# Mutating a nanobody against a DUF4440 protein

The starting design is a 117-residue nanobody modelled against a DUF4440 domain-containing protein from Pseudomonas cremoricolorata. All structures and binding changes here are computational predictions, with no measurement to confirm them.

Target sequence: MDTDIKRQLLNLERELLQPQTRRDPRKLDQLLADTFIEFTASGSTCNKPQAINALHSETPNERILENFHLQVLTPDVAVATYRCVQRDEHGAMVTSLRSSVWRLGVVGWQMVFHQGTRVDR

Starting nanobody: QVQLQESGGGLVQAGGSLRLSCKASGIISSLHRMTWYRQAPGKERELVALINDTDDTLTVDSVKGRFTISRDNVQNTVYLEMNNLKPEDTAVYYCNALDLDTLREYWGQGTQVTVSS

Predicted structure:
């Protein structure tokens, strides 16, 4: 059901925000499609190997997800949108808007596309 | 439209505990991010903790492990449980709500917390 898919993809998005997942190439390999492309909030493009490498070396930071919405386009394709909130070095709140395209395959749901956009609030 | 009222502040000895409450009128809590800020004399207002529409939380490092934010959607109330209080926690604590769909922001008037040594 769409509600069950929303819960599943919300949980996968939350998992991808966890530092332990972001530093784990095996989990990322499972969750990202081989054709994965990301447009980062800083304005660059990353493919799957580049994203895994960048995440492995990033400084851990706590991220939470809010205002999650899901559009199920087909039984196998969904678009998720949400806000991501984290703290900067000074403890101030930093927010970005996120969009993801998920595709259901034989191994489960995988993210095929992600985009981040910086916002002021 | 949304009104916030904090309560639970007061004077407490170092090492003690307080629970702040923020009661909201007209809030649908699943659509709002709720945040506690504090402002000590002579300092800028700073983030303490927030709880979002899915009950995920962020807490600043200086109070992590000592303060816990939580929400009761039946009572339309957000709490800040403060344990092991220190004099440096002395401040006016403000409740803030952000409507995540409209980005409208609402503030309470604040409650004083004073921690004596």
């Amino acid at each position: 059901m769409d509600t069950d898919i929303k819960r599943q993809l919300l949980n996968l998005e939350r998992e991808l925000l966890q530092p332990q997942t972001r530093r784990d190439p095996r989990k990322l390999d499972q969750l990202l499609a081989d054709t994965f492309i990301e447009f980062t909030a800083s304005g660059s493009t990353c493919n799957k190997p580049q994203a895994i490498n960048a995440l492995h070396s990033e400084t851990p930071n706590e991220r939470i997800l809010e205002n999650f919405h899901l559009q199920v386009l087909t039984p196998d394709v969904a678009v998720a949108t949400y806000r991501c909130v984290q703290r900067d070095e000074h403890g101030a709140m930093v927010t970005s808007l996120r969009s993801s395209v998920w595709r259901l395959g034989v191994v489960g749901w995988q993210m095929v596309f992600h985009q981040g956009t910086r916002v002021d609030r | 439209q949304v009104q916030l009222q904090e309560s639970g502040g007061g004077l407490v000895q170092a090492g003690g505990s307080l629970r702040l409450s923020c009661k909201a009128s007209g809030i649908i809590s699943s659509l709002h991010r709720m945040t506690w800020y504090r402002q000590a004399p002579g300092k800028e207002r700073e983030l303490v903790a927030l709880i979002n529409d899915t009950d995920d939380t962020l807490t600043v490092d200086s109070v992590k492990g000592r303060f816990t934010i939580s929400r009761d959607n039946v009572q339309n109330t957000v709490y800040l449980e403060m344990n092991n209080l220190k004099p440096e926690d002395t401040a006016v604590y403000y409740c803030n709500a952000l409507d995540l769909d409209t980005l409208r922001e609402y503030w309470g008037q604040g409650t004083q917390v004073t921690v004596s040594s």

Numbering is sequential along each chain and follows no antibody scheme. The binder's CDR2 loop lies along the target strand from Ile64 to Glu66. Binder Asn52 and Asp53 hydrogen-bond to the backbone of target Leu65 and Asn67 respectively, while binder Thr54 and Asp56 engage Arg14 on a target helix.

Around this core, binder Arg33 forms a salt bridge with target Glu66, and Leu100 of CDR3 rests on target Glu66 and Asn67. Binder Leu47, Leu50 and Leu58 cover a patch that includes target Arg87 and Met93. Each round mutates the parent sequence, meaning the best design so far.

## Round 1: Asn52 to Thr, Thr54 to Val

We evaluate asparagine 52 to threonine with threonine 54 to valine. This binder is predicted to bind more strongly than the starting design.

Binder Thr52 keeps the hydrogen bond to target Leu65 and now also packs against it. Val54 keeps its backbone bond to target Arg14 and trades a side-chain bond for packing against Leu10, Arg14 and Leu65. Binder Asp56 gains a bond to the Leu65 backbone, while Asp61 loses its salt bridge with target Arg87. A better nonpolar fit may explain the gain, and both mutations are carried forward.

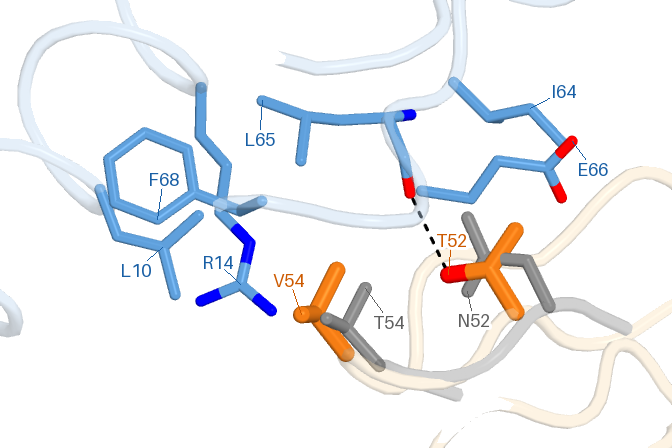
Asn52 to Thr and Thr54 to Val, with old side chains gray, new ones orange, and target residues including Leu10, Arg14 and Leu65 blue. The close-ups each come from a single predicted structure, whose polar contacts are dashed; the text follows the consensus of the predictions, so the two can differ.

## Round 2: Leu58 to Phe, Asp101 to Asn

Placed in the parent sequence, leucine 58 to phenylalanine and aspartate 101 to asparagine shift predicted binding unfavorably.

Phe58 adds target Glu62 to its contacts with Ile64 and Arg87, and position 101 has no stable partner either way. However, binder Thr52 and Asp56 lose their packing against target Ile64, as Asp53 does against Glu66. The larger ring may nudge CDR2 off the strand.

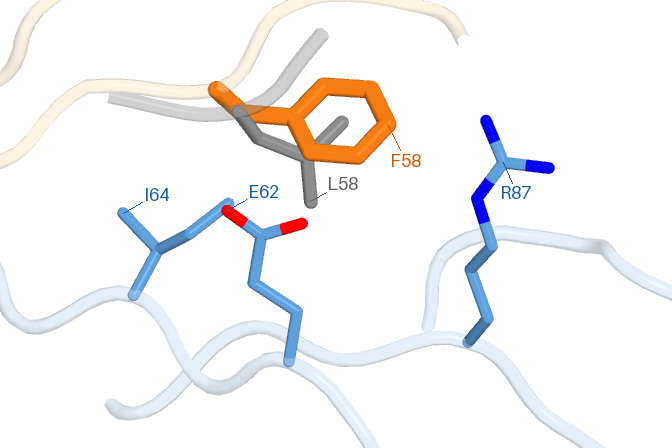
Leu58 to Phe beside target Glu62, Ile64 and Arg87.

## Round 3: Asp55 to Gly, Leu58 to Phe

For aspartate 55 to glycine with leucine 58 to phenylalanine, computed binding worsens sharply.

Phe58 again reaches target Glu62, while position 55 only grazes target Arg14 before and after. The contacts do not explain so large a loss, although glycine could make the loop too flexible.

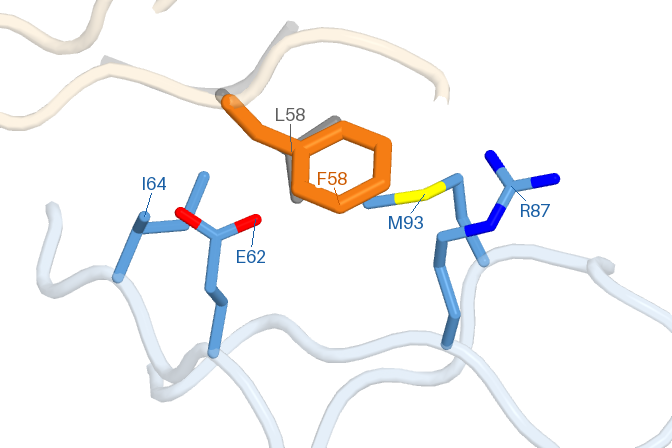
Leu58 to Phe among target Glu62, Ile64, Arg87 and Met93.

## Round 4: Thr52 to Leu, Leu58 to Phe

The prediction for threonine 52 to leucine with leucine 58 to phenylalanine: probably a large loss in affinity.

The variant cannot be placed reliably, so its contacts are unknown. Binder Thr52 sits close against target Ile64, Leu65 and Glu66, where leucine may not fit.

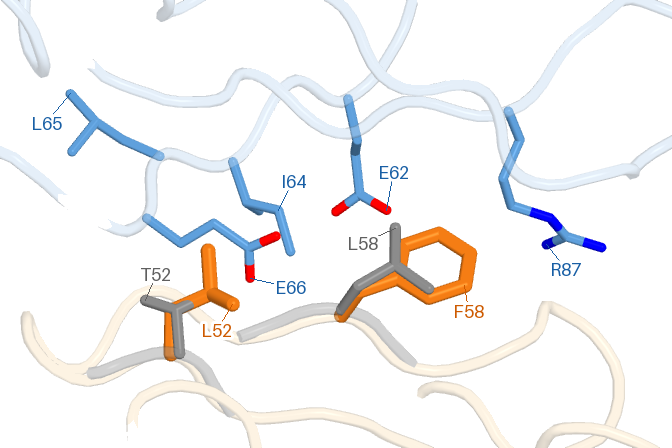
Leu58 to Phe and Thr52 to Leu, overlaid on the parent's pose near target Ile64, Leu65 and Arg87.

## Round 5: Asp53 to Gly, Leu100 to Tyr

Aspartate 53 to glycine with leucine 100 to tyrosine is predicted to be a major setback.

No dependable binding arrangement emerges. Both original residues touch target Glu66 and Asn67, so the pair may disturb that segment from two loops at once.

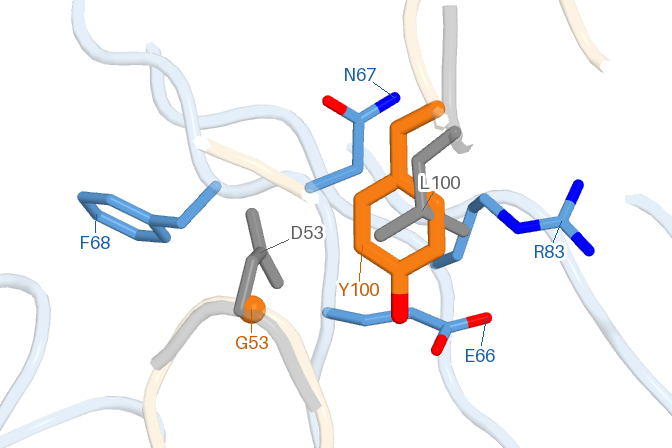
Leu100 to Tyr and Asp53 to Gly, overlaid on the parent's pose near target Glu66, Asn67 and Arg83.

## Round 6: Asp53 to Phe, Asp56 to Glu

We evaluate aspartate 53 to phenylalanine with aspartate 56 to glutamate. This binder is expected to bind far more weakly than the parent sequence.

Its placement is uncertain. In the parent, Asp56 links target Arg14 to the Leu65 backbone. Glutamate keeps the charge but may be too long for that geometry, and a ring at 53 may disrupt the bond to target Asn67.

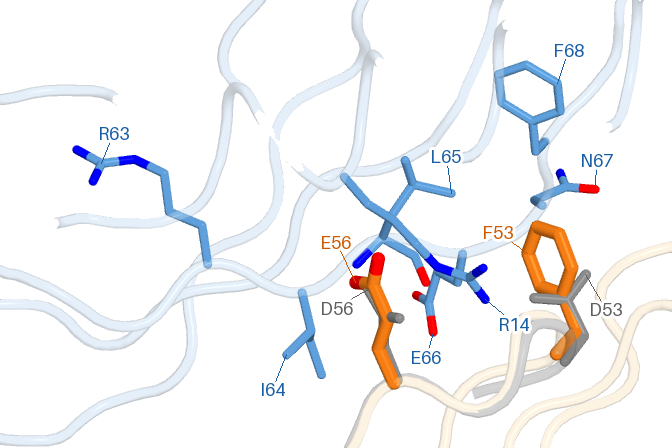
Asp56 to Glu and Asp53 to Phe, overlaid on the parent's pose near target Arg14, Leu65 and Asn67.

## Round 7: Thr52 to Ser, Asp55 to Trp

In the parent sequence, threonine 52 to serine and aspartate 55 to tryptophan shift modelled binding very unfavorably.

The complex is poorly defined. Serine lacks a methyl group that may help Thr52 pack against the target strand, while tryptophan adds bulk where aspartate only brushes target Arg14. Either could be responsible.

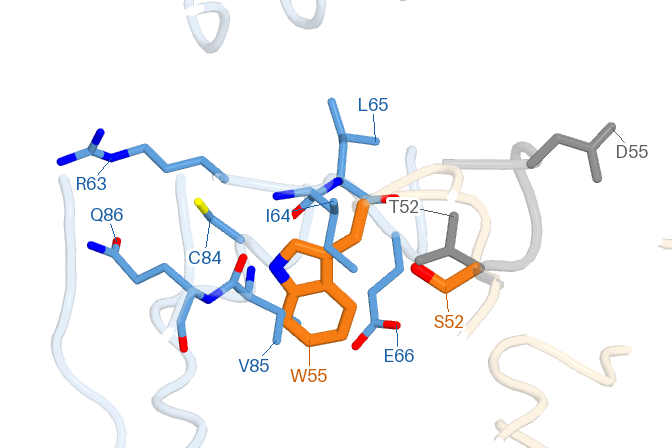
Asp55 to Trp and Thr52 to Ser, overlaid on the parent's pose near target Arg63, Ile64 and Leu65.

## Round 8: Thr52 to Leu, Val54 to Tyr

With threonine 52 to leucine and valine 54 to tyrosine, predicted binding worsens greatly.

There is no trustworthy structure to inspect. Two compact residues that meet target Leu65 both grow, so crowding is a plausible cause.

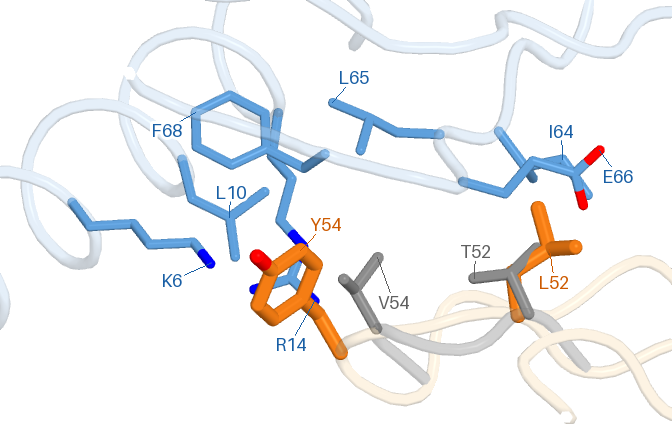
Thr52 to Leu and Val54 to Tyr, overlaid on the parent's pose near target Leu10, Arg14 and Leu65.

## Round 9: Leu31 to Glu, Asp101 to Asn

The computed verdict on leucine 31 to glutamate with aspartate 101 to asparagine: probably a gain in affinity.

Position 31 loses a glancing contact with target Asn67, and position 101 acquires one. Binder Leu103 now rests against target Arg121. The mutated residues' own contacts explain little, so the benefit may be indirect. Both mutations join the parent sequence, and the presence of Asn101 here makes Phe58 the likelier problem in round 2.

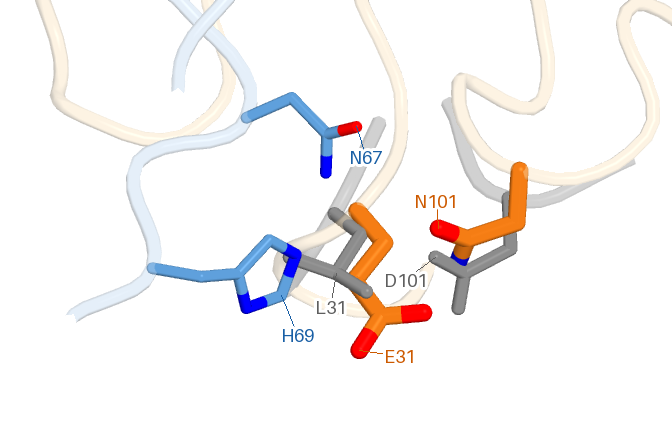
Asp101 to Asn and Leu31 to Glu near target Asn67 and His69.

## Round 10: Leu50 to Met, Leu100 to Lys

Leucine 50 to methionine with leucine 100 to lysine is expected to be a severe setback.

Met50 adds target Val85 and Met93 to its Ile64 contact. Lys100 forms a salt bridge with target Glu66 and swaps packing against Asn67 for a hydrogen bond. These gains do not explain the loss. Possibly lysine pays too much to shed water near target Arg83, itself positive.

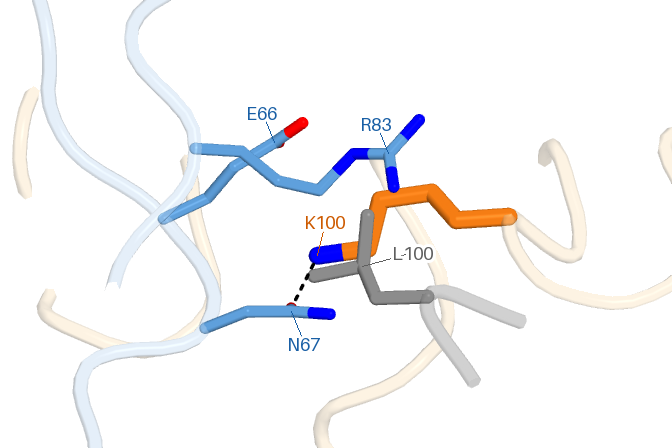
Leu100 to Lys beside target Glu66, Asn67 and Arg83.

## Round 11: Leu50 to Tyr, Leu98 to Met

We evaluate leucine 50 to tyrosine with leucine 98 to methionine. Predicted binding is much weaker than for the parent sequence.

Position 50 still meets target Ile64, and position 98 still skims target Arg83. Elsewhere, binder Thr52 and Asp56 lose packing against Ile64, and Thr52 also against Leu65. Tyrosine may displace CDR2, outweighing new peripheral contacts with target Asn67, His69 and Met93.

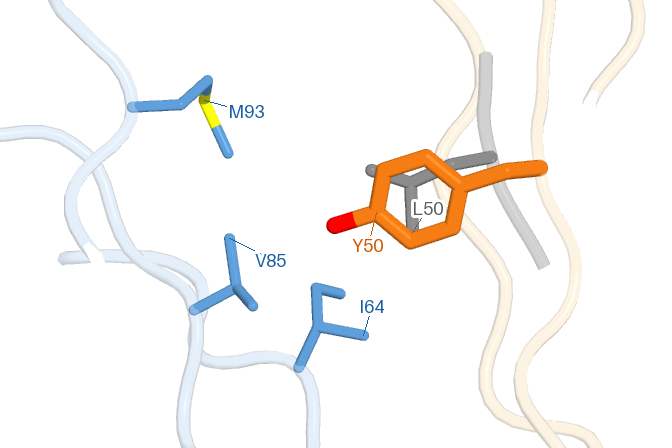
Leu50 to Tyr beside target Ile64, Val85 and Met93.

## Round 12: Val54 to Met, Leu58 to Asp

Introduced into the parent sequence, valine 54 to methionine and leucine 58 to aspartate shift computed binding strongly for the worse.

Met54 keeps target Leu10 but exchanges Leu65 for Glu66 and Phe68. Asp58 gains a salt bridge with target Arg87 yet lies near Glu62, and binder Asp53 now sits close to the charge of target Glu66. Repulsion between these acids may contribute.

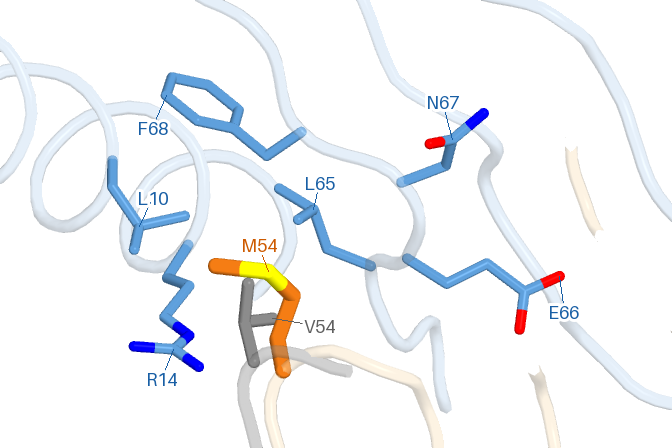
Val54 to Met among target Leu10, Arg14, Leu65 and Phe68.

## Round 13: Thr52 to Asp, Thr59 to Asn

For threonine 52 to aspartate with threonine 59 to asparagine, modelled binding worsens dramatically.

The variant finds no convincing position on the target. Binder Thr59 hardly reaches target Arg87, so suspicion falls on Asp52, which would put a negative charge beside target Glu66.

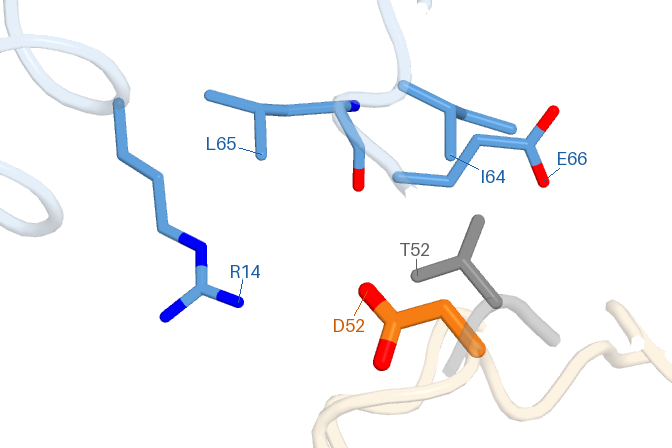
Thr52 to Asp near target Arg14, Ile64, Leu65 and Glu66.

## Round 14: Leu50 to Ile, Leu103 to Gln

The prediction for leucine 50 to isoleucine with leucine 103 to glutamine: probably a loss in affinity.

Ile50 retains target Ile64 and adds Met93. Gln103 gives up leucine's packing and backbone hydrogen bond with target Arg121, leaving only a faint contact with Arg83. Losing Arg121 is the more apparent cost.

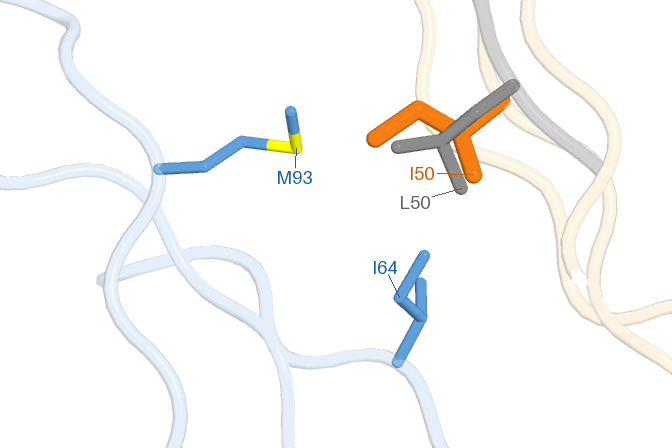
Leu50 to Ile beside target Ile64 and Met93.

## Round 15: Asp56 to Phe, Leu98 to Lys

Aspartate 56 to phenylalanine with leucine 98 to lysine is computed to be a large setback.

Phe56 reaches target Leu17 but forfeits the salt bridge with Arg14 and the bond to the Leu65 backbone. Lys98 brings positive charge near target Arg83, and binder Leu58 and Leu103 lose packing against target Arg87 and Arg121. Extra nonpolar surface seems a poor exchange for matched charges.

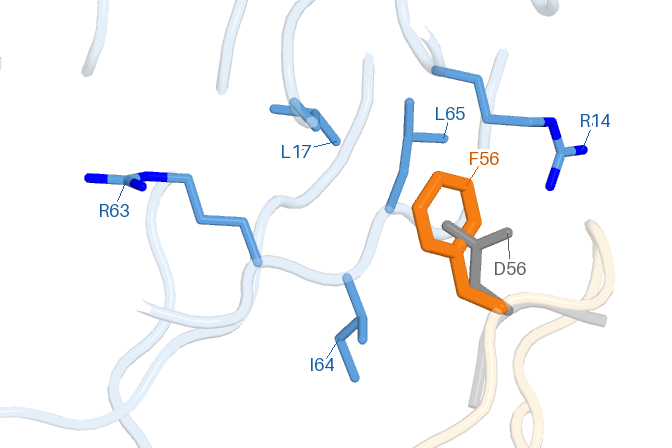
Asp56 to Phe among target Arg14, Leu17, Ile64 and Leu65.

## Round 16: Thr52 to Pro, Leu98 to Ala

We evaluate threonine 52 to proline with leucine 98 to alanine. This binder is predicted to bind far more weakly than the parent sequence.

Its orientation is unresolved. Proline removes the hydroxyl and constrains the backbone, which could spoil the fit against target Leu65. Binder Leu98 has only marginal contact with target Arg83, though it may support CDR3.

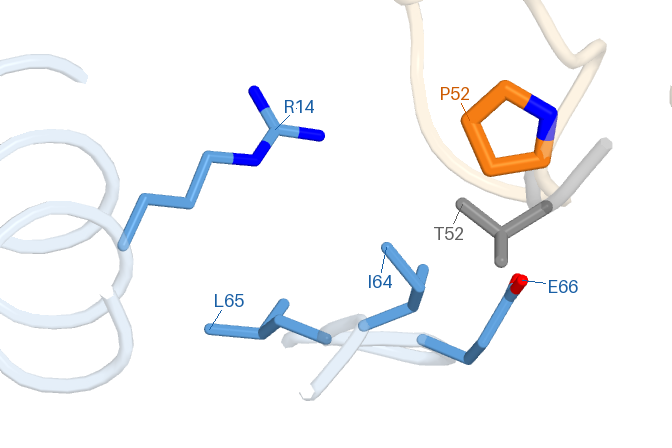
Thr52 to Pro near target Arg14, Ile64, Leu65 and Glu66.

## Round 17: Asp53 to Pro, Leu103 to Phe

Placed in the parent sequence, aspartate 53 to proline and leucine 103 to phenylalanine shift predicted binding steeply downward.

New contacts cannot be assigned with confidence. Proline may distort CDR2 where Asp53 bonds to target Asn67, and phenylalanine may fit target Arg121 less well than leucine does.

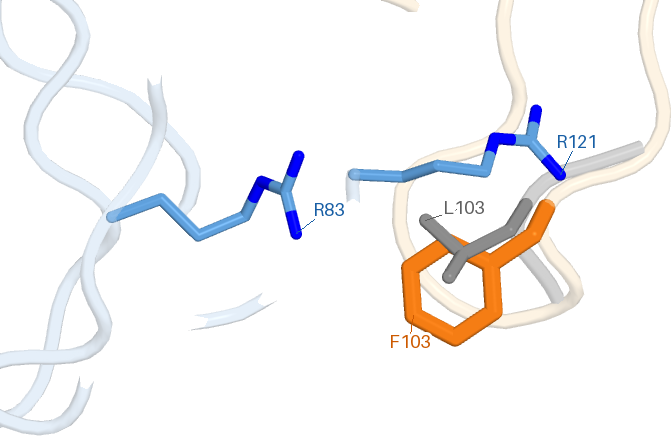
Leu103 to Phe, overlaid on the parent's pose near target Arg83 and Arg121.

## Round 18: Ile28 to Leu, Leu100 to Phe

With isoleucine 28 to leucine and leucine 100 to phenylalanine, computed binding improves.

Position 28 makes no lasting contact in either form. Phe100 keeps target Glu66 and Asn67 and also reaches Arg83, whose flat charged group can pair well with an aromatic ring. This is the likelier source of the gain, and it hints that round 5 suffers from Gly53 or from tyrosine's hydroxyl. Both mutations are carried forward.

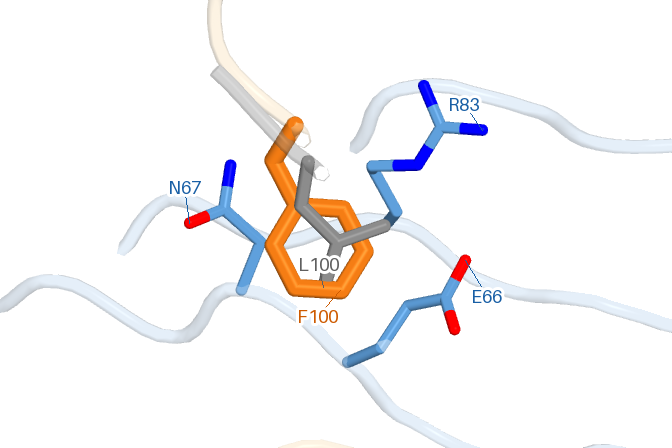
Leu100 to Phe beside target Glu66, Asn67 and Arg83.

## Round 19: Val54 to Lys, Asp56 to Val

The modelled verdict on valine 54 to lysine with aspartate 56 to valine: probably a heavy loss in affinity.

No reliable complex results. The pair removes the acidic partner of target Arg14 and would put a positive charge next to it, where valine covers target Leu10 and Leu65.

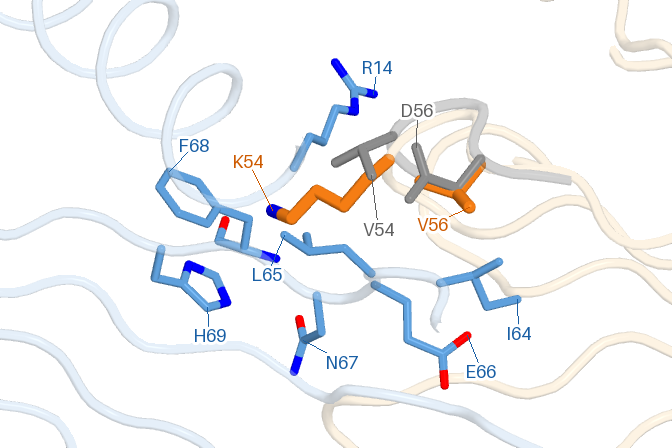
Val54 to Lys and Asp56 to Val, overlaid on the parent's pose near target Arg14, Ile64 and Leu65.

## What this target wants from a binder

The best design comes from round 18 and is predicted to bind far better than the start, with a confidently modelled interface. Its new residues are Leu28, Glu31, Thr52, Val54, Phe100 and Asn101.

Final nanobody: QVQLQESGGGLVQAGGSLRLSCKASGILSSEHRMTWYRQAPGKERELVALITDVDDTLTVDSVKGRFTISRDNVQNTVYLEMNNLKPEDTAVYYCNALDFNTLREYWGQGTQVTVSS

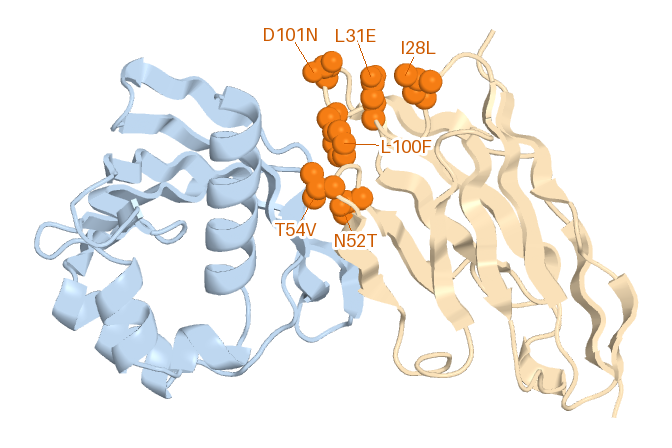
The final complex, with the target pale blue, the binder pale orange, and side chains that differ from the start as orange spheres.

Because mutations always come in pairs, individual preferences are inferences. The predictions favor a CDR2 fitted closely to the target strand: compact Thr52 bonding to the Leu65 backbone, Asp53 bonding to the Asn67 backbone, small nonpolar Val54 against Leu10 and Leu65, and Asp56 pairing with Arg14.

Around this core, they favor leucines at binder positions 50 and 58 over target Ile64, phenylalanine at 100 against target Arg83, and leucine at 103 against target Arg121. Binder Arg33 and Lys64, never varied, supply salt bridges to target Glu66 and Glu62.

The predictions disfavor added bulk, glycine or proline in CDR2, loss of its aspartates, and new charges near like charges on the target. Extra contacts alone are a poor guide, especially when the fit along the strand loosens.